Researcher: The surface this minibinder covers on the phage tail tube assembly chaperone is mostly helical, with a short stretch of loop.

The target sequence is MEKIKVDASLFGIKQPIAVKPTVRVTYKLNQLMKQALEASLVTDDTPIDDNDAQGKFVEAIDQETEFINGAIKFIAQLLHIDEDRIWDNATEEEIGAYLSYLRSRMSGISEKEAQEALKATDESPKSVAEKSAKESGNSNKK

The 74-residue starting binder is MSEPERELKEFVEYLREVLGEEVADEAERLVDAGAPPEEIERELMKLVPSRARKYLYPYIFELAFKVEEVEAEQ

Predicted complex (target, then binder):
């Protein structure tokens, strides 16, 4: 099984790190991505005016806290770096984006394409509009 | 059923586990309709809030890759 090289500059490491995308690694990464999705969906869709909504809001905060702790441990173990490098150098948003970057690389997506995806995750409406305009194809239904 | 077609079908079922029924049902519908990868991305991104979008992106790339594998084997 070939190792893949991943960027680690976010954590102050100049050279890419070679990682082996074993079943254990990819399974854990998928679980973390699912946790992040669940937290993101509850926070955005939870009504605030209801007593049930207040309980769901606290649950969303707990899920987000669990996600960040698990993500930091996973990245530290994968890259063989101290957890403090992550705690001290990355924001919560950057950690989420980094996990998405790792998931893309382990799926076979090139370094260039994965880095472009990181740039597109900055919630800018202009970036989304530009991407959509360039994707219109000439050949359609046959 | 060919091996790429089996892998694509299994991946759609995997999406159901990870991203939920709504996203997986729409993905299955678009794949069955022969939708291009750009349309699949656009339609699936509509089903999630914007802050969740970065987590959906790698799965959409993998789905598109598997659709291309099916097309290349035919």
């Amino acid at each position: 099984m070939e190792k893949i090289k991943v960027d680690a500059s976010l954590f102050g490491i100049k050279q890419p790190i070679a990682v082996k995308p074993t079943v254990r690694v990819t399974y854990k990464l998928n679980q973390l991505m699912k946790q992040a999705l669940e937290a993101s969906l509850v926070t955005d869709d939870t009504p605030i005016d209801d007593n049930d909504a207040q309980g769901k809001f606290v649950e969303a905060i707990d899920q987000e806290t669990e996600f960040i702790n698990g993500a930091i441990k996973f990245i530290a173990q994968l890259l063989h770096i101290d957890e403090d490098r992550i705690w001290d150098n990355a924001t919560e948003e950057e950690i989420g984006a980094y996990l998405s970057y790792l998931r893309s690389r382990m799926s076979g997506i090139s370094e260039k394409e994965a880095q472009e995806a990181l740039k597109a995750t900055d919630e800018s409406p202009k970036s989304v509009a530009e991407k959509s305009a360039k994707e219109s194809g000439n050949s359609n239904k046959k | 059923m060919s091996e790429p077609e089996r892998e694509l079908k299994e991946f759609v079922e995997y999406l159901r586990e990870v991203l939920g029924e709504e996203v997986a049902d729409e993905a299955e519908r678009l794949v069955d309709a022969g939708a291009p990868p750009e349309e699949i991305e656009r339609e699936l991104m509509k089903l999630v809030p914007s802050r969740a979008r970065k987590y959906l992106y790698p799965y959409i790339f993998e789905l598109a890759f598997k659709v291309e594998e099916v097309e290349a084997e035919q």

What is the basis for comparing its variants?

Modeller: Every structure and binding outcome here comes from computation, not measurement. Each variant is built on the current lead, the best design so far, and compared with it.

Researcher: What does Y57M do, in the binder's fourth helix?

Modeller: It is expected to enhance affinity, and becomes the current lead. The starting design has no reliable placement on the target, so the tyrosine's contacts are unknown. M57 rests against target A117 and T121. A flexible methionine may fit beside these small side chains more easily than a rigid ring.

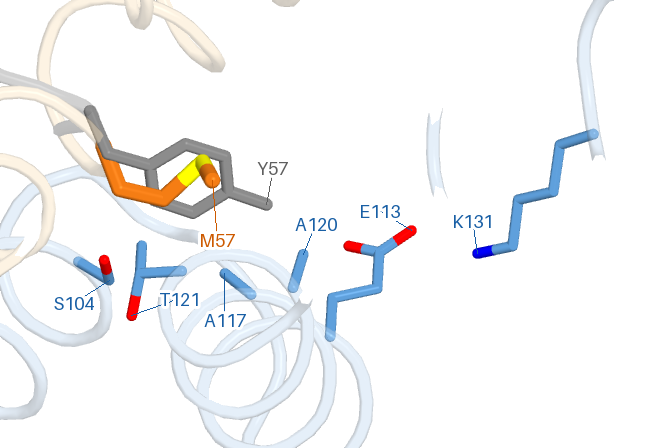
Y57M, with the old side chain gray, the new one orange, and target residues including A117 and T121 blue. Each close-up shows one of several predicted models, with close polar atoms joined by dashes; the text counts only contacts that most of the models share.

Researcher: And Y59W, two residues along?

Modeller: The predicted effect is negative, so Y59 stays. That tyrosine hydrogen-bonds to target N30 and lies against M33 and R103. With tryptophan, the binder's placement becomes uncertain. The larger ring lacks the hydroxyl and probably cannot reproduce that mix of polar and nonpolar contact.

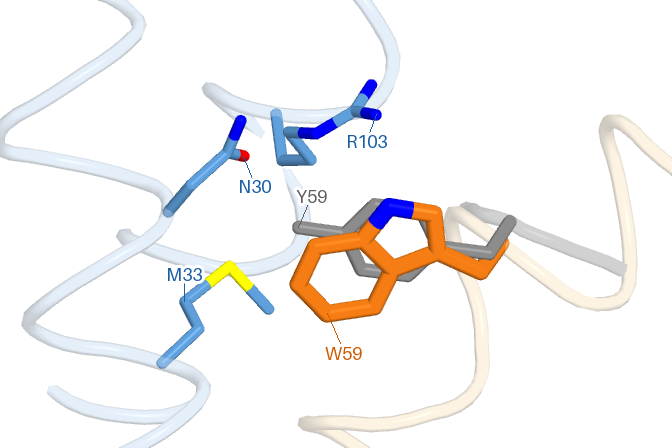
Y59W beside target N30, M33 and R103.

Researcher: How does Y55H fare, on the same helix?

Modeller: It is predicted to destabilize the complex severely. Y55 nestles among target M33, A36, L37 and G96, a largely nonpolar patch, and the variant has no dependable pose. Histidine is smaller and more polar, so it likely covers that patch poorly.

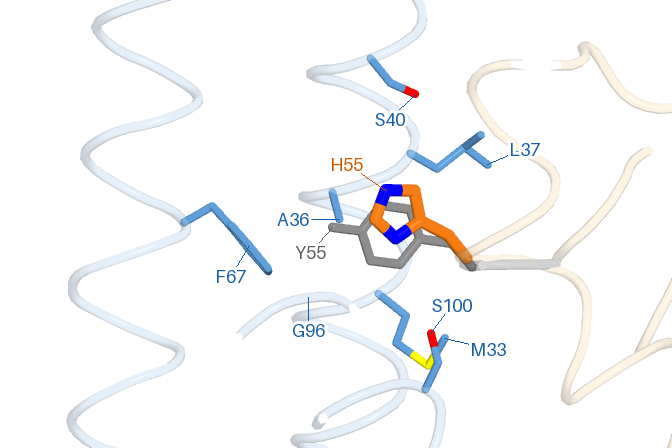
Y55H with target residues including M33, A36, L37 and G96.

Researcher: What about its neighbor, K54A?

Modeller: That is computed to be strongly unfavorable. K54 lies across target G96 and A97 and has a backbone hydrogen bond with S100. With alanine, no clear binding arrangement emerges. Since alanine retains the backbone groups, the likelier loss is the packing supplied by lysine's long side chain.

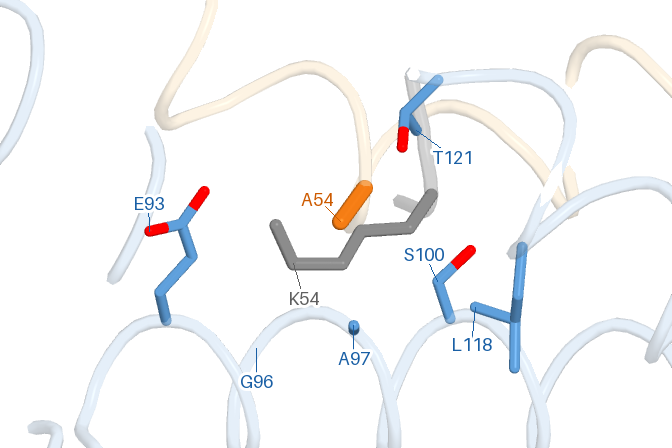
K54A with target residues including G96, A97 and S100.

Researcher: What happens with S50Q+A52Q+Y59E, all in helix 4?

Modeller: The combination is expected to reduce affinity greatly. In the current lead, S50 has no consistent partner, A52 grazes target L37 and S40, and Y59 engages N30, M33 and R103. The variant cannot be placed reliably. Losing the tyrosine is a plausible cause, but the swaps come together, so none can be singled out.

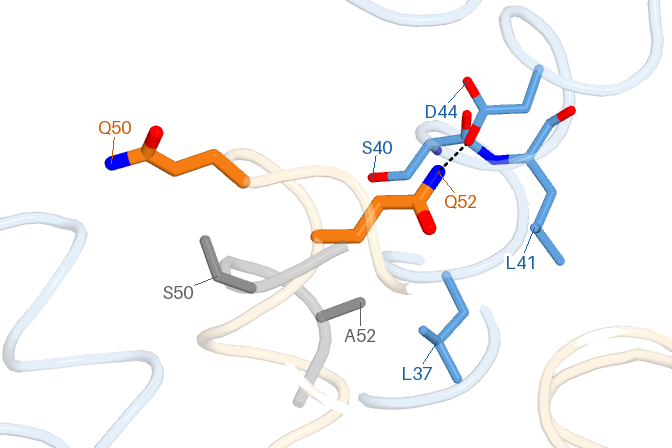
S50Q and A52Q with target L37, S40, L41 and D44.

Researcher: Over in the binder's first helix, what does Y14Q do?

Modeller: The predicted effect is large and positive, so Q14 joins M57 in the current lead. Y14 hydrogen-bonds to target N30, whereas Q14 only brushes N30 and R103. Meanwhile, binder V18 gains contact with N30. Removing the bulky ring may let this helix settle better, even at the price of a hydrogen bond.

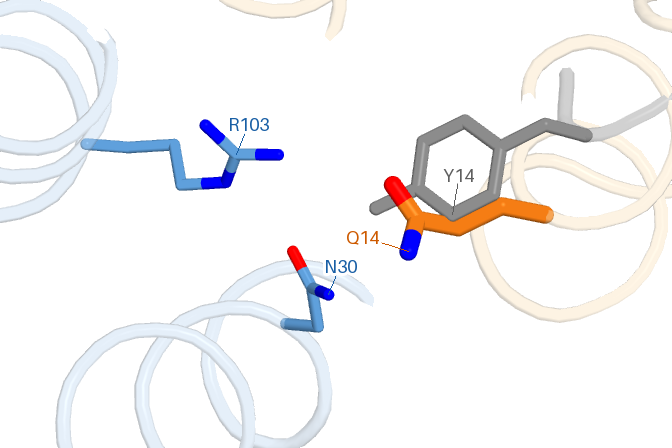
Y14Q beside target N30 and R103.

Researcher: And E62M, back in helix 4?

Modeller: It is computed to be highly unfavorable. E62 forms a salt bridge with target R103 and a hydrogen bond with S107. Methionine still touches both, but supplies neither interaction. Filling the space is apparently a poor substitute for pairing a carboxylate with that arginine and serine.

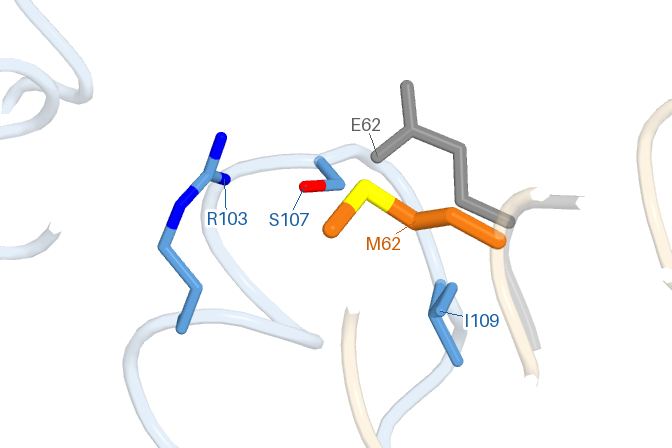
E62M near target R103, S107 and I109, with the old binder overlaid on the new pose.

Researcher: What about E62D at the same position?

Modeller: This too is expected to reduce affinity sharply, and E62 stays. Aspartate keeps the salt bridge to target R103 but loses the bond to S107. Binder V18, L19 and P58 also lose contact with target N30, L37 and S104, respectively, although binder E17 gains a salt bridge to K34. Taken with the methionine result, this suggests that both charge and reach matter.

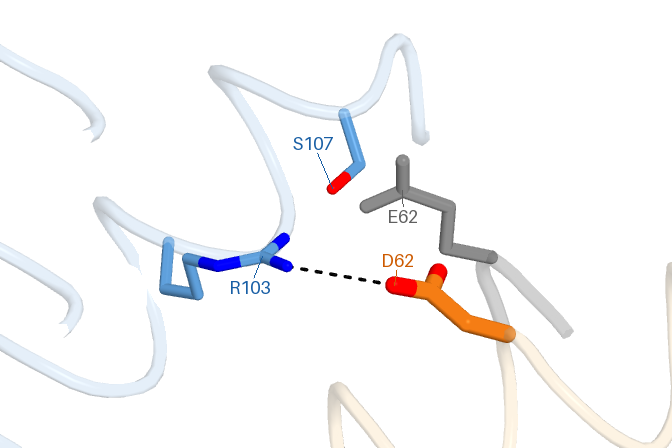
E62D beside target R103 and S107.

Researcher: How does F61N, next door, compare?

Modeller: Predicted affinity is about the same, so the current lead keeps F61. The ring sits against target I109 and A117, which asparagine hardly reaches. Elsewhere, binder R51 gains a salt bridge to target D44. That may offset the lost packing, or the ring may simply contribute little.

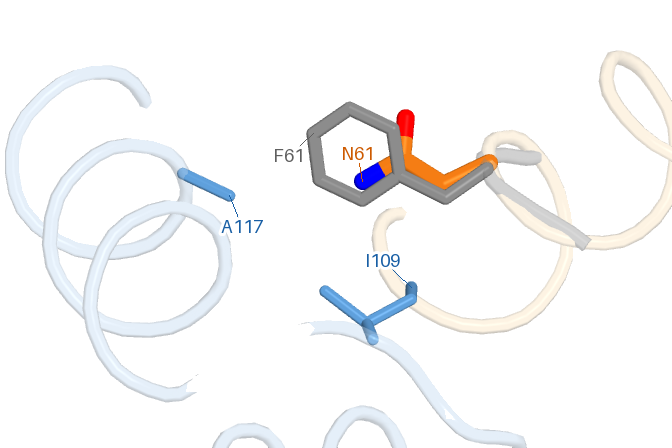
F61N near target I109 and A117, with the old binder overlaid on the new pose.

Researcher: What does V18W do in helix 1?

Modeller: It is predicted to destabilize the complex. Valine contacts target N30 and K34, while tryptophan retains only N30. A new salt bridge between binder K54 and target E93 does not appear to compensate. A compact side chain seems to fit this spot better.

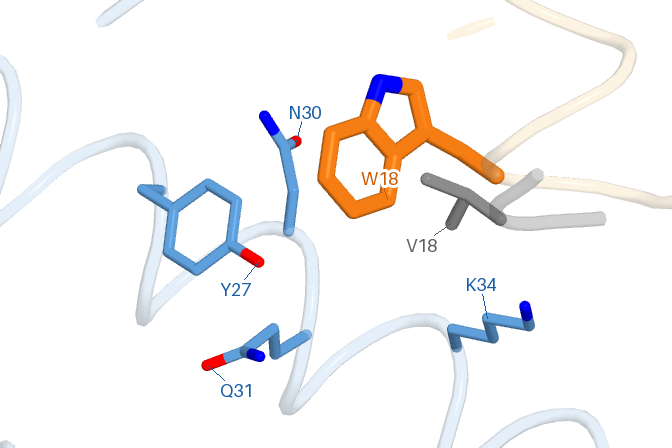
V18W with target Y27, N30, Q31 and K34.

Researcher: And Y59T in helix 4?

Modeller: The predicted effect is strongly negative, and the pose becomes uncertain. Threonine has a hydroxyl, but is probably too short to reach target N30 while covering M33 and R103 as tyrosine does. Given that tryptophan also ranks lower, tyrosine's particular shape and polar tip seem to matter together.

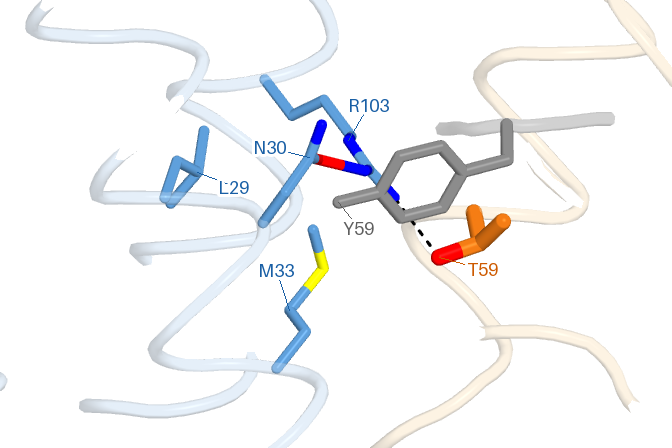
Y59T with target L29, N30, M33 and R103.

Researcher: What comes of Q14E in helix 1?

Modeller: It is computed to be roughly neutral, and Q14 remains. Where glutamine only skims target N30 and R103, glutamate makes a hydrogen bond to the former and a salt bridge to the latter. Those contacts do not explain the flat result, though the cost of stripping water from a charge could cancel their benefit.

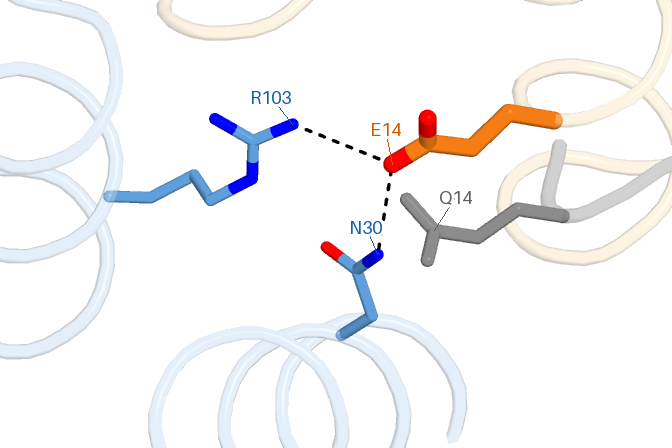
Q14E beside target N30 and R103.

Researcher: How about Y55M+M57H+P58S, within helix 4?

Modeller: Together they are predicted to destabilize the complex greatly. In the current lead, Y55 covers the nonpolar patch around target A36 and L37, M57 touches A117, and P58 fits against M33, S100, R103 and S104. The variant has no trustworthy pose. It probably gives up too much nonpolar packing, but each swap's share is unknown.

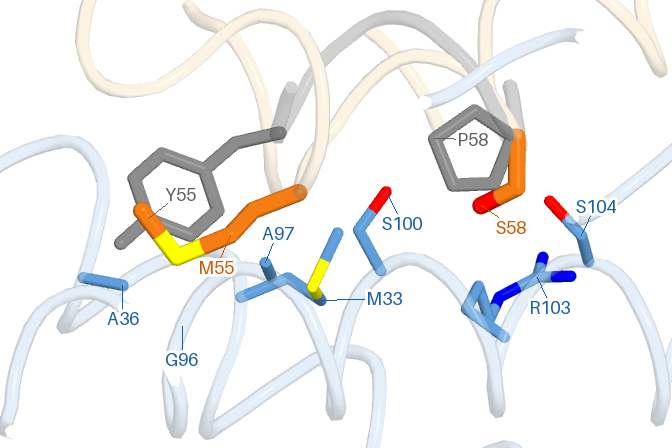
Y55M and P58S near target residues including M33, A36, S100 and R103, with the variant overlaid on the earlier design's pose.

Researcher: And F61L+F65K+E68R, farther along that helix?

Modeller: This set is computed to be favorable, and all three swaps enter the current lead. L61 preserves phenylalanine's contacts with target I109 and A117. K65 hydrogen-bonds to the backbone of target S107, where F65 has no lasting contact. Neither E68 nor R68 engages the target consistently. The new bond may help, but no variant isolates it.

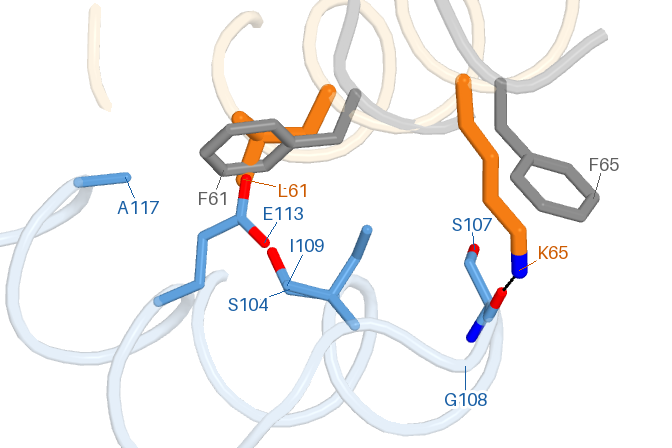
F61L and F65K with target residues including S107, I109 and A117.

Researcher: What does L56A do, also in helix 4?

Modeller: Expected affinity is essentially unchanged, so L56 is kept. Leucine leans on target L37, which alanine scarcely meets, but binder Y59 picks up contact with L37. Binder E17 trades a backbone hydrogen bond with target K34 for a salt bridge, binder V18 loses N30, and binder E41 comes near the like-charged target E113. These gains and losses may balance.

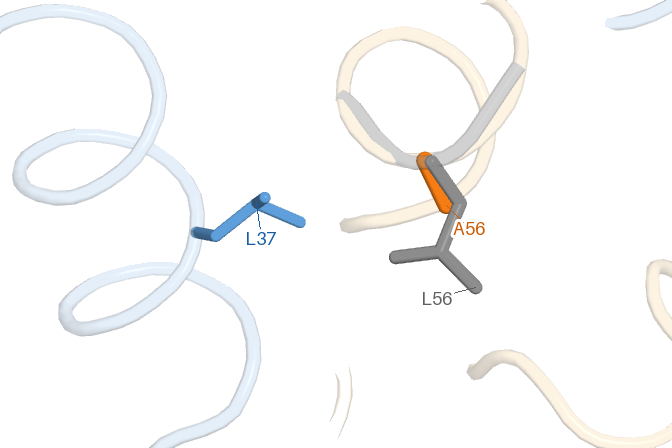
L56A beside target L37.

Researcher: What about Q14Y in helix 1?

Modeller: It is expected to reduce affinity, so Q14 stays. Glutamine has no persistent target contact in this design, while tyrosine restores the hydrogen bond to target N30. Glutamate makes such a bond without a predicted penalty, which points to the bulky ring as the likely liability.

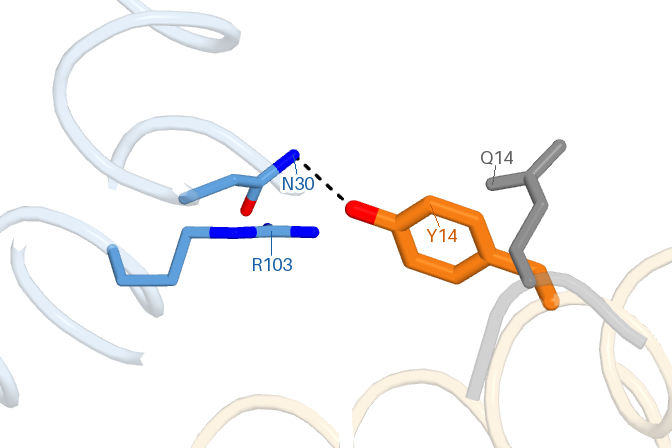
Q14Y beside target N30 and R103.

Researcher: Which design ranks highest overall?

Modeller: The one carrying Y14Q+Y57M+F61L+F65K+E68R. Its interface is modelled with confidence, and its predicted binding is far better than that of the start.

Its sequence is MSEPERELKEFVEQLREVLGEEVADEAERLVDAGAPPEEIERELMKLVPSRARKYLMPYILELAKKVREVEAEQ

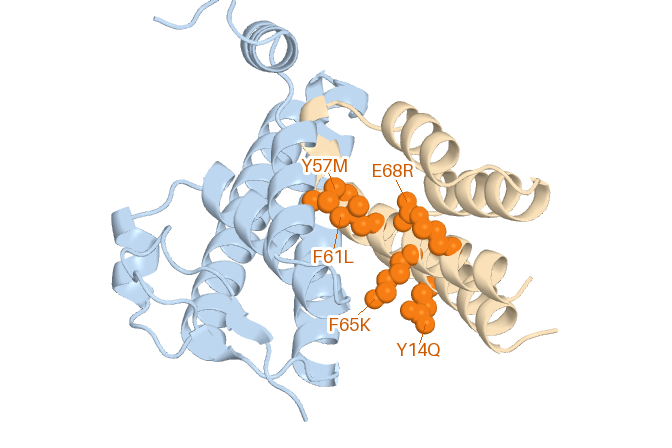
The whole final complex, with the target pale blue, the binder pale orange, and side chains that differ from the start as orange spheres.

Researcher: What does this target want from a binder?

Modeller: The predictions favor an interface carried by binder helix 4. They prefer tyrosine at 55 for the nonpolar patch around target M33 and L37, tyrosine at 59 for N30, M33 and R103, and lysine's long side chain at 54 across G96 and A97. Position 62 is best served by glutamate, which reaches both target R103 and S107, and 57 by a flexible methionine against A117, L118 and T121.

Binder P58 packs centrally and K65 bonds to the target backbone, though neither is varied alone. At the edge, binder V48 and P49 cover target L41, and binder R51 pairs with target D44. Binder positions 56 and 61 appear more tolerant.

On helix 1, the predictions favor compact valine at 18 and glutamine or glutamate at 14. They argue against large rings at either position, against replacing Y55 or Y59, against trimming K54, and against shortening or neutralizing E62. An added hydrogen bond or salt bridge is not enough by itself to improve predicted affinity.